The target is a TrbG/VirB9 family P-type conjugative transfer protein from Xylella fastidiosa, possibly a single domain of it, and the binder is a nanobody of 118 residues.

Target sequence: DYVVSGSARWKPVRVYNDGRKTIIEMPSKMQQSEAPALLVVHKDASLFKDDETQMVNYRVQDARYIVDTIFDKAILVSGVGSSQQKVTITRGN

Starting nanobody: EVQLVESGGGLVQPGGSLRLSCAASGYTFSINAMGWYRQAPGKGREFVAAIFSTGVIVYADSVKGRFTISRDNSKNTVYLQMNSLRAEDTAVYYCAAILSDRPGGPYWGQGTQVTVSS

Here is the predicted structure of the unmutated complex.
């Protein structure tokens, strides 16, 4: 189960995993110019450290992001400078 | 076959600047993203910055406003301009790359040492 938060028009419509990879399905109407970049956010085992952002292997196919890992939290970022938009994906129980 | 070669590290005083370069070779496919990580002695690798093929840029909070990542696609090279350097920026800096069609990434360079010391 995944929670998707954020207001971008390209917000994912479905997120799931198959036990090895995560699939993020984007709206079919999303334009290539809107396509976000993906970064995984990994929580440190230490209770007092901030989350760590991690580049991960993924590919984009037919409005789907195929991510080569299962993550608890990830961000999708589109745009540059002050016009950047961010969507957060968080895995539930 | 994939090679990432960092350069530009060195010794610099606090408040100083350095520019790191990372040249990428051995690819037969598009580079999706390039970025920088750093590792201080006795610590794990820490994300610094990434630049994606779409032009999206992300920085770690600790370097935002002081470091600038950029790329030259004609040279398959990413740069990290580091300004207002501090002692806590001392680390080995590693270039990283994500390829659009290869599993097993990120791919890493060998690193370049940056030392910020009086």
């Amino acid at each position: 189960d995944y929670v998707v938060s954020g207001s971008a028009r390209w917000k994912p419509v479905r997120v799931y995993n198959d036990g090895r990879k995560t699939i993020i399905e984007m709206p079919s109407k999303m334009q290539q110019s809107e396509a976000p970049a993906l970064l995984v956010v990994h929580k440190d085992a230490s209770l007092f450290k901030d989350d760590e952002t991690q580049m991960v292997n993924y590919r984009v196919q037919d409005a789907r992001y195929i991510v080569d890992t299962i993550f608890d939290k990830a961000i999708l970022v589109s745009g540059v400078g002050s016009s950047q938009q961010k969507v957060t994906i968080t895995r539930g129980n | 076959e994939v090679q990432l070669v960092e350069s530009g590290g060195g010794l610099v005083q606090p408040g100083g600047s350095l520019r790191l370069s990372c040249a990428a070779s051995g690819y037969t496919f598009s580079i999706n993203a390039m970025g920088w990580y750093r590792q201080a002695p006795g610590k794990g690798r820490e994300f610094v910055a990434a630049i994606f093929s779409t032009g999206v840029i992300v920085y770690a909070d600790s370097v935002k406003g002081r470091f600038t990542i950029s790329r030259d696609n004609s040279k398959n090279t990413v740069y990290l301009q580091m300004n207002s350097l501090r002692a806590e920026d001392t680390a080995v800096y590693y270039c990283a790359a994500i390829l659009s069609d290869r599993p097993g990434g990120p791919y890493w360079g060998q690193g370049t040492q940056v030392t910020v010391s009086s």

The site combines target strand residues A37 to L39, R59, V77 and S78 with neighbouring loops, notably the stretch from L47 to Y58. Initially, the binder's CDR2 lies against target A37, L39 and V77, while its Y37, A50 and I98 gather around target M55. Numbering is sequential along each chain, not by an antibody scheme.

All structures and binding effects here come from computation rather than measurement. Each design is compared with the parent sequence, the best found up to that point.

## Design 1: A50E+V58N

The A50E+V58N change is predicted to hurt binding severely. In the parent, binder A50 rests on target M55 and binder V58 on target L39. The variant has no reliable modelled placement, but putting a charge and an amide against these nonpolar partners is plausibly costly.

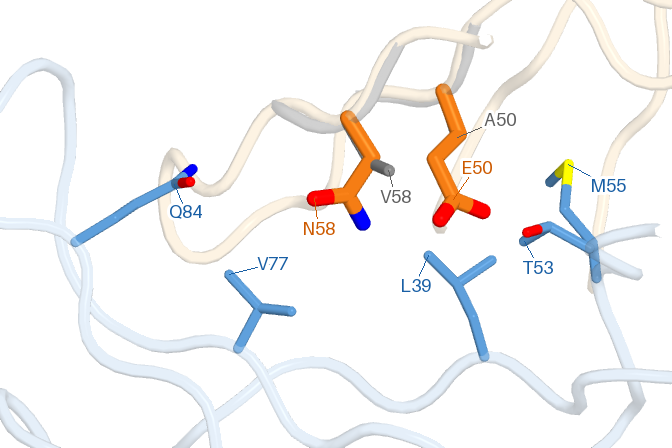
A50E+V58N overlaid on the parent's pose near target L39 and M55, with old side chains gray, new ones orange and target residues blue. Here and below, any dashes link polar atoms that lie close in one sampled model; the text counts only contacts that most of the models share.

## Design 2: N32D+T54G

Variant N32D+T54G shows a large loss in predicted affinity. Binder N32 in CDR1 only grazes target Y58, and binder T54 in CDR2 only grazes target A35. The variant cannot be positioned with confidence, and such light contacts do not explain why.

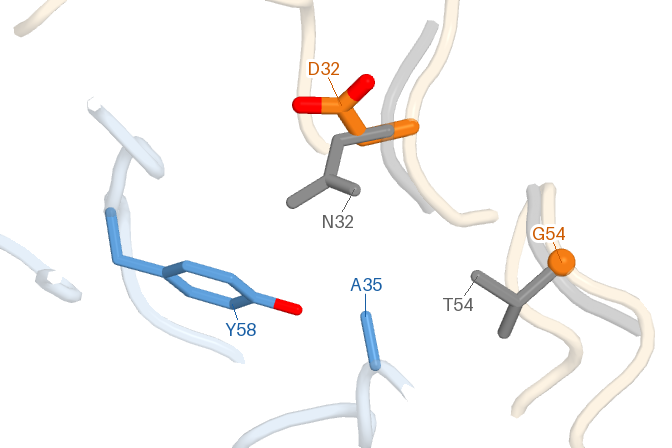
N32D+T54G beside target A35 and Y58.

## Design 3: A33G+F52W

With A33G+F52W engineered in, the target is expected to find the binder a much tighter partner. Binder residue 33 brushes target M55 before and after. At 52, tryptophan keeps the phenylalanine's contacts with target A37 and L39 but gives up Y58. Binder L99 gains a backbone hydrogen bond to target N57, while binder V56 leaves target S78.

The broader indole may cover this nonpolar strand better, with glycine making room, though their effects are not separated. Both substitutions enter the parent sequence.

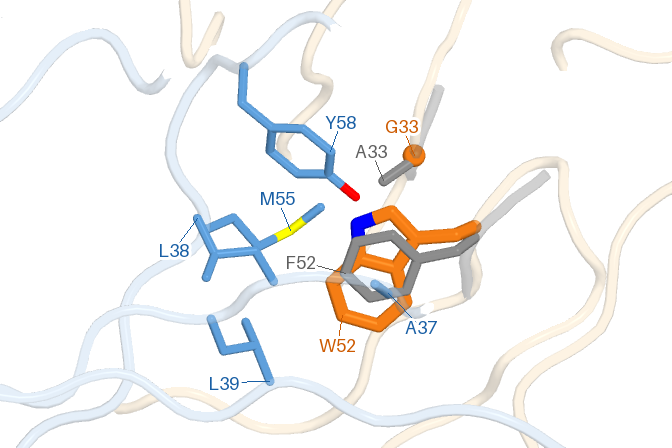
A33G+F52W with target A37, L39, M55 and Y58.

## Design 4: G33T+L99Y

G33T+L99Y leaves the modelled hold on the target far looser. Binder T33 now presses on target M55, but tyrosine at 99 loses the backbone bond to target N57. Binder Y37 also loses a hydrogen bond to the backbone of target T53. New contacts from binder W52 to target Y58 and binder A96 to target M55 apparently cannot compensate.

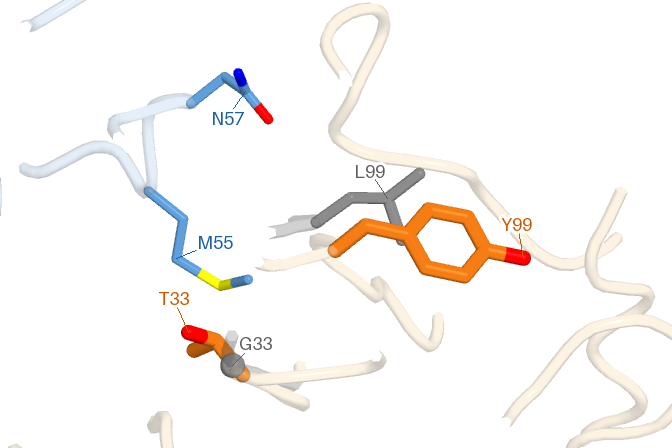
G33T+L99Y with target M55 and N57.

## Design 5: V56I+I98T

The V56I+I98T change helps predicted binding. Isoleucine's extra carbon extends binder position 56 from target A37 and V77 to P36 and S78 as well, suggesting a better fit. In CDR3, the smaller T98 retains target M55, V56 and N57 while releasing Y58, and binder P103 settles against target D68. The pair is carried forward.

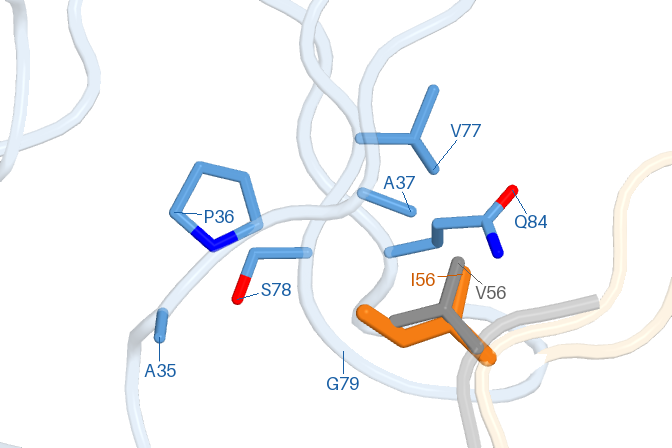
V56I among target P36, A37, V77 and S78.

## Design 6: I56V+S100I

For I56V+S100I, the computed result is a steep drop in affinity. Returning binder position 56 to valine forfeits target P36. Binder S100 lightly touches target Y58 and R59, whereas isoleucine makes no lasting contact. Either loss could contribute.

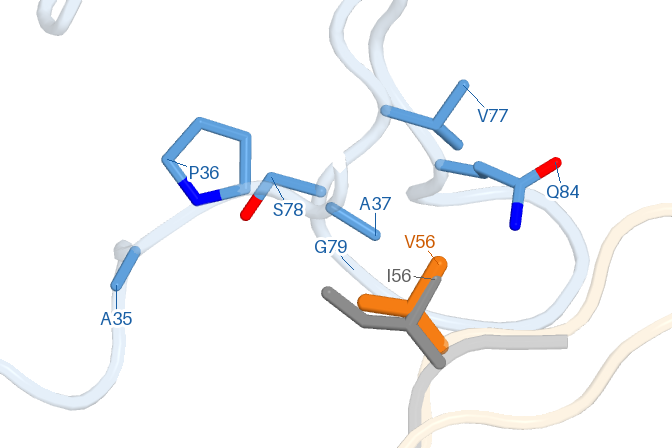
I56V among target P36, A37, V77 and S78.

## Design 7: I56L+R102D

A binder carrying I56L+R102D is predicted to be a much looser partner. Leucine, branching farther from the backbone than isoleucine, misses target V77. Binder D102 preserves the backbone bond to target N57, as a main-chain interaction can. Binder D101 gains a salt bridge to target R59, but binder V58 leaves target L39 and binder P103 leaves target D68. The lost packing may outweigh the new ion pair.

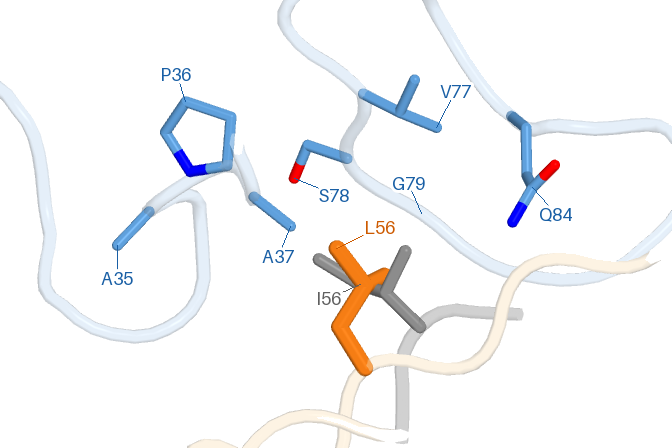
I56L among target P36, A37, V77 and S78.

## Design 8: I56F+T98G

I56F+T98G greatly loosens the predicted grip. The parent's I56 sits against target P36, A37, V77 and S78, and its T98 against target M55, V56 and N57. No dependable arrangement emerges for the variant. A ring may be too bulky at 56, and glycine removes the side chain that does the packing at 98.

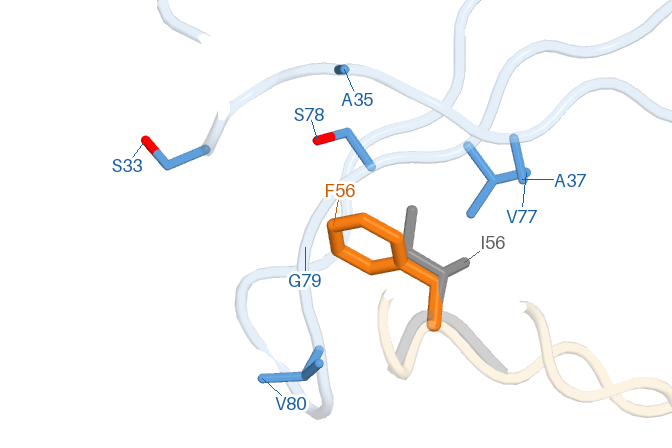
I56F overlaid on the parent's pose near target A37, V77 and S78.

## Design 9: A96F+G105A

The A96F+G105A change is computed to hurt binding. In CDR3, F96 bears on target M55, which alanine only skims, while A105 loses glycine's faint touch on M55 and keeps that on N57. Binder W52 also reaches M55, and binder E46 and F47 gain polar bonds to target K49 and E52.

However, binder Y37, F47 and T98 lose packing on target M55, T53 and N57, respectively. The added ring may displace existing partners of the methionine.

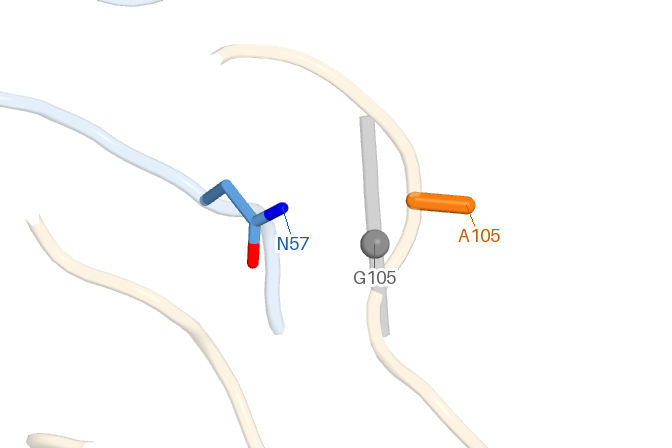
G105A beside target N57.

## Design 10: F29S+G105L

Variant F29S+G105L gives a gain in predicted affinity. Binder position 29 has no persistent target contact in either form, and L105 brushes only target N57, where glycine also brushes M55.

The new contacts lie in the framework: binder Y37 meets target F48, and binder R45 lies against target L47 with a hydrogen bond between their backbones. Binder F47 and T98 release target T53 and N57. The benefit is probably indirect, and both substitutions join the parent sequence.

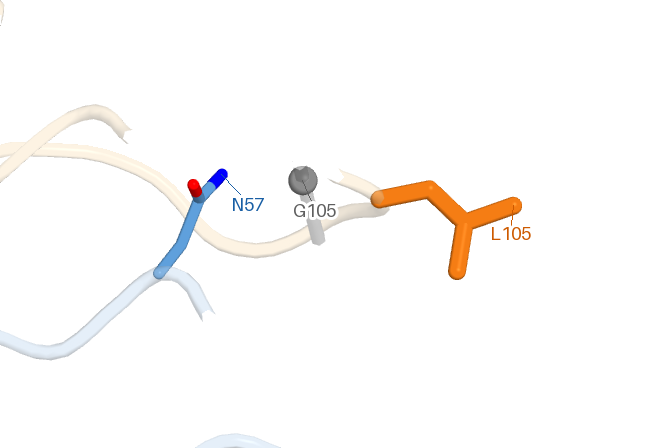
G105L beside target N57.

## Design 11: I57L+T98R

Given I57L+T98R, the binder is expected to be a far weaker partner. The parent's I57 bonds through its backbone to target Q84, and its T98 nestles against target M55 and V56. The variant's placement is uncertain. A long, charged arginine seems ill suited to those nonpolar neighbours, although the leucine may also matter.

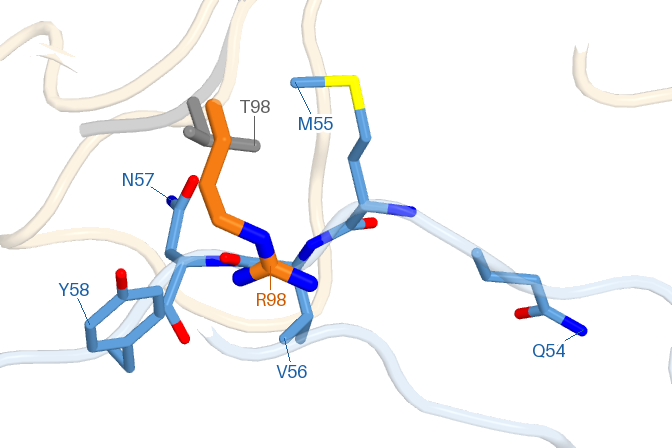
T98R overlaid on the parent's pose near target M55, V56 and N57.

## Design 12: G35T+S100A

G35T+S100A leaves the computed hold much looser. Light contacts persist at both positions, binder 35 with target M55 and binder 100 with target Y58 and R59. Yet binder Y37 and A50 come off M55, and Y37 loses its bond to the target T53 backbone. Binder W52 and F47 pick up packing on target M55 and T53. A side chain at 35 may disturb the methionine's seat.

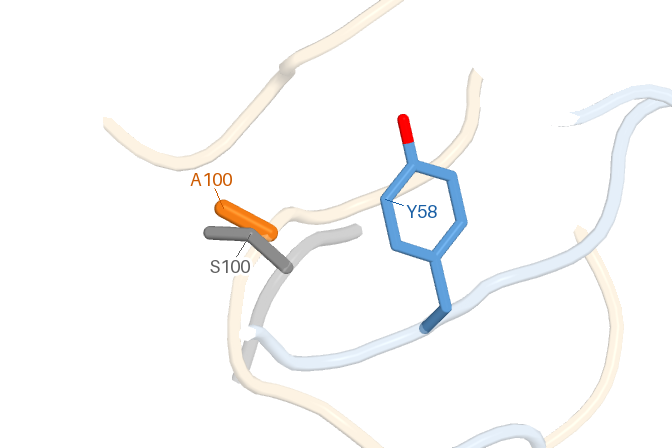
S100A beside target Y58.

## Design 13: A96V+S100W

The A96V+S100W change is roughly neutral for predicted binding. Binder V96 makes firmer contact with target M55 than alanine does, while W100, despite its size, still only skims target Y58 and R59. Binder W52 reaches M55 and binder L99 pairs backbones with target Y58. These additions bring no clear benefit, and the parent sequence stays.

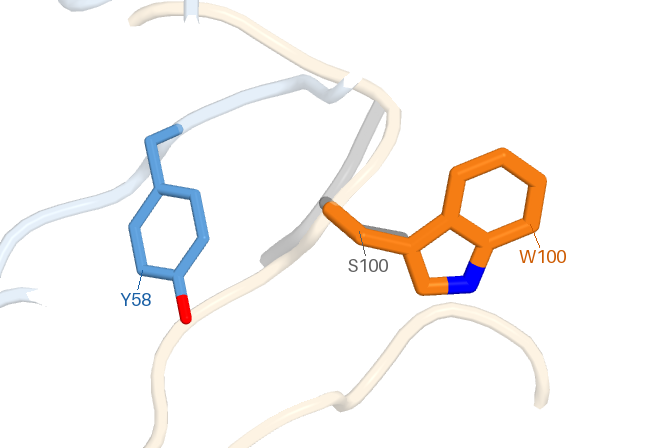
S100W beside target Y58.

## Design 14: G35Y+V58L

Variant G35Y+V58L shows a large modelled loss in affinity. Binder Y35 presses on target M55, which glycine only grazes. At binder position 58, leucine trades valine's packing on target V77 for glancing contacts with target L39, Q84 and K86.

The binder shifts, bringing its F47, W52 and R102 against target L39, V77 and N57. Binder Y37 loses target F48 and its bonds to the T53 and M55 backbone, again suggesting crowding near the methionine.

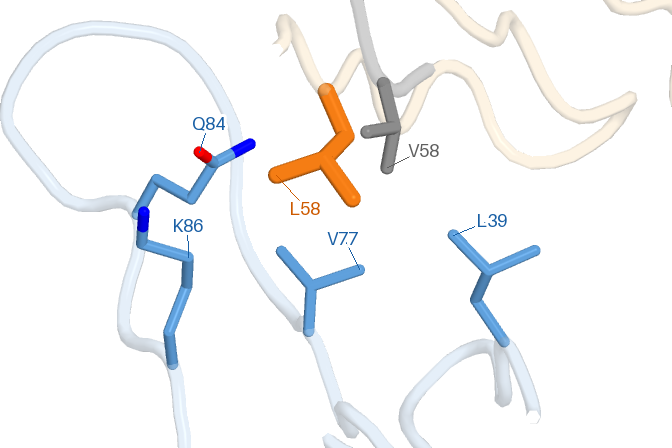
V58L with target L39, V77, Q84 and K86.

## Design 15: G104L+L105N

With G104L+L105N, the target is predicted to find an essentially unchanged partner. Like glycine, binder L104 bonds to target N57 through its backbone, and it adds packing on target V56, D68 and T69. Binder N105 turns a light touch on N57 into a backbone bond, and binder P103 gains one too. Meanwhile binder R102 loses its N57 bond and P103 leaves D68. The exchanges appear to balance, and the parent is retained.

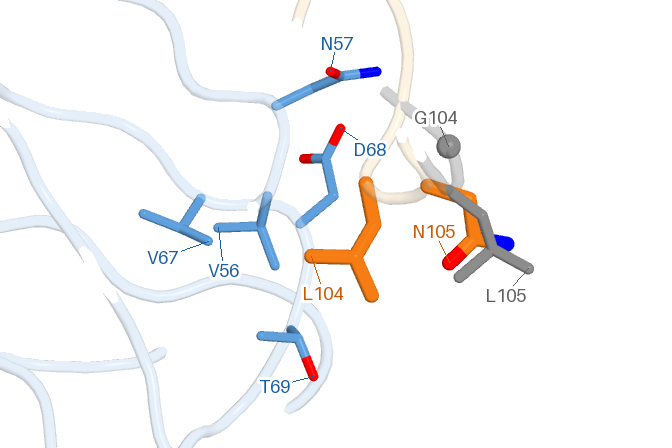
G104L+L105N with target V56, N57, D68 and T69.

## Design 16: G104A+P106K

G104A+P106K leaves the predicted hold far looser. Binder A104 loses the backbone bond to target N57. Binder K106 packs on target M55 and bonds to its backbone, where proline only brushes M55 and N57. Binder F47 and T98 regain target T53 and N57, but binder Y37 loses target F48 and its T53 bond, and binder R45 its bond to target L47. Since leucine is tolerated at 104, size there is an unlikely explanation; removing proline may reshape CDR3.

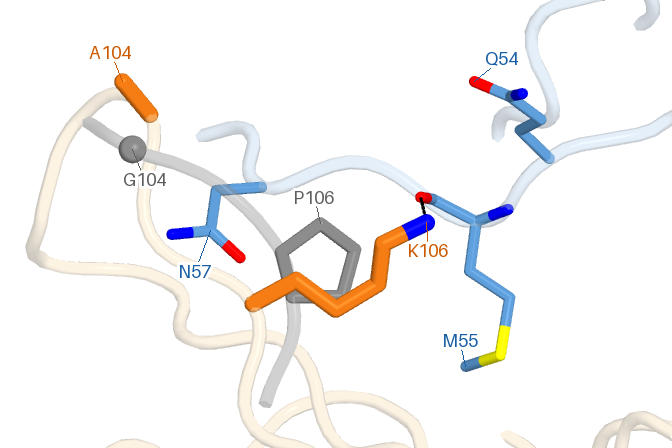
G104A+P106K with target Q54, M55 and N57.

## What the target wants

The best overall is design 10, carrying F29S+A33G+F52W+V56I+I98T+G105L. It has a confidently modelled interface and is predicted to bind far better than the starting nanobody.

Final sequence: EVQLVESGGGLVQPGGSLRLSCAASGYTSSINGMGWYRQAPGKGREFVAAIWSTGIIVYADSVKGRFTISRDNSKNTVYLQMNSLRAEDTAVYYCAATLSDRPGLPYWGQGTQVTVSS

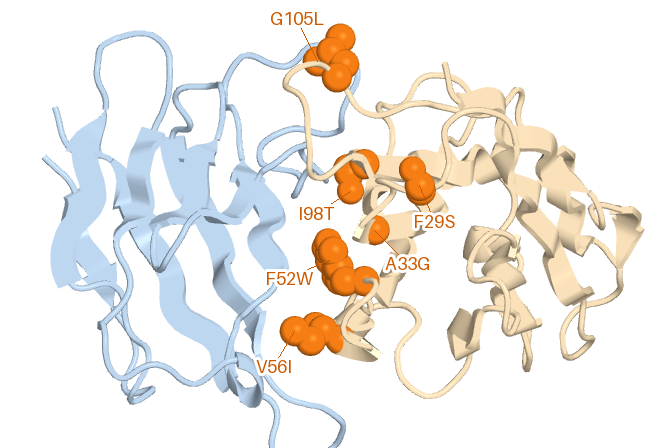
The final complex, with the target pale blue, the binder pale orange and side chains that differ from the start as orange spheres.

The predictions favor nonpolar CDR2 side chains over the target's strands: tryptophan at binder position 52 for target A37 and L39, isoleucine at 56 for target P36, A37, V77 and S78, and valine at 58 for target V77. Around target M55 they favor binder Y37 with compact neighbours, namely G33, G35, A50 and T98. These preferences are inferred from paired substitutions.

Binder L99, R102 and G104 hold target N57 through their backbones, as binder I57 does target Q84, so loop shape probably matters there. Framework Y37, R45, E46 and F47 grip the target loop from L47 to M55 through packing, hydrogen bonds and a salt bridge from binder E46 to target K49.

The predictions disfavor added bulk or charge around target M55, replacements for binder I56, and extra contacts that cost binder Y37 its hydrogen bonds to the target backbone.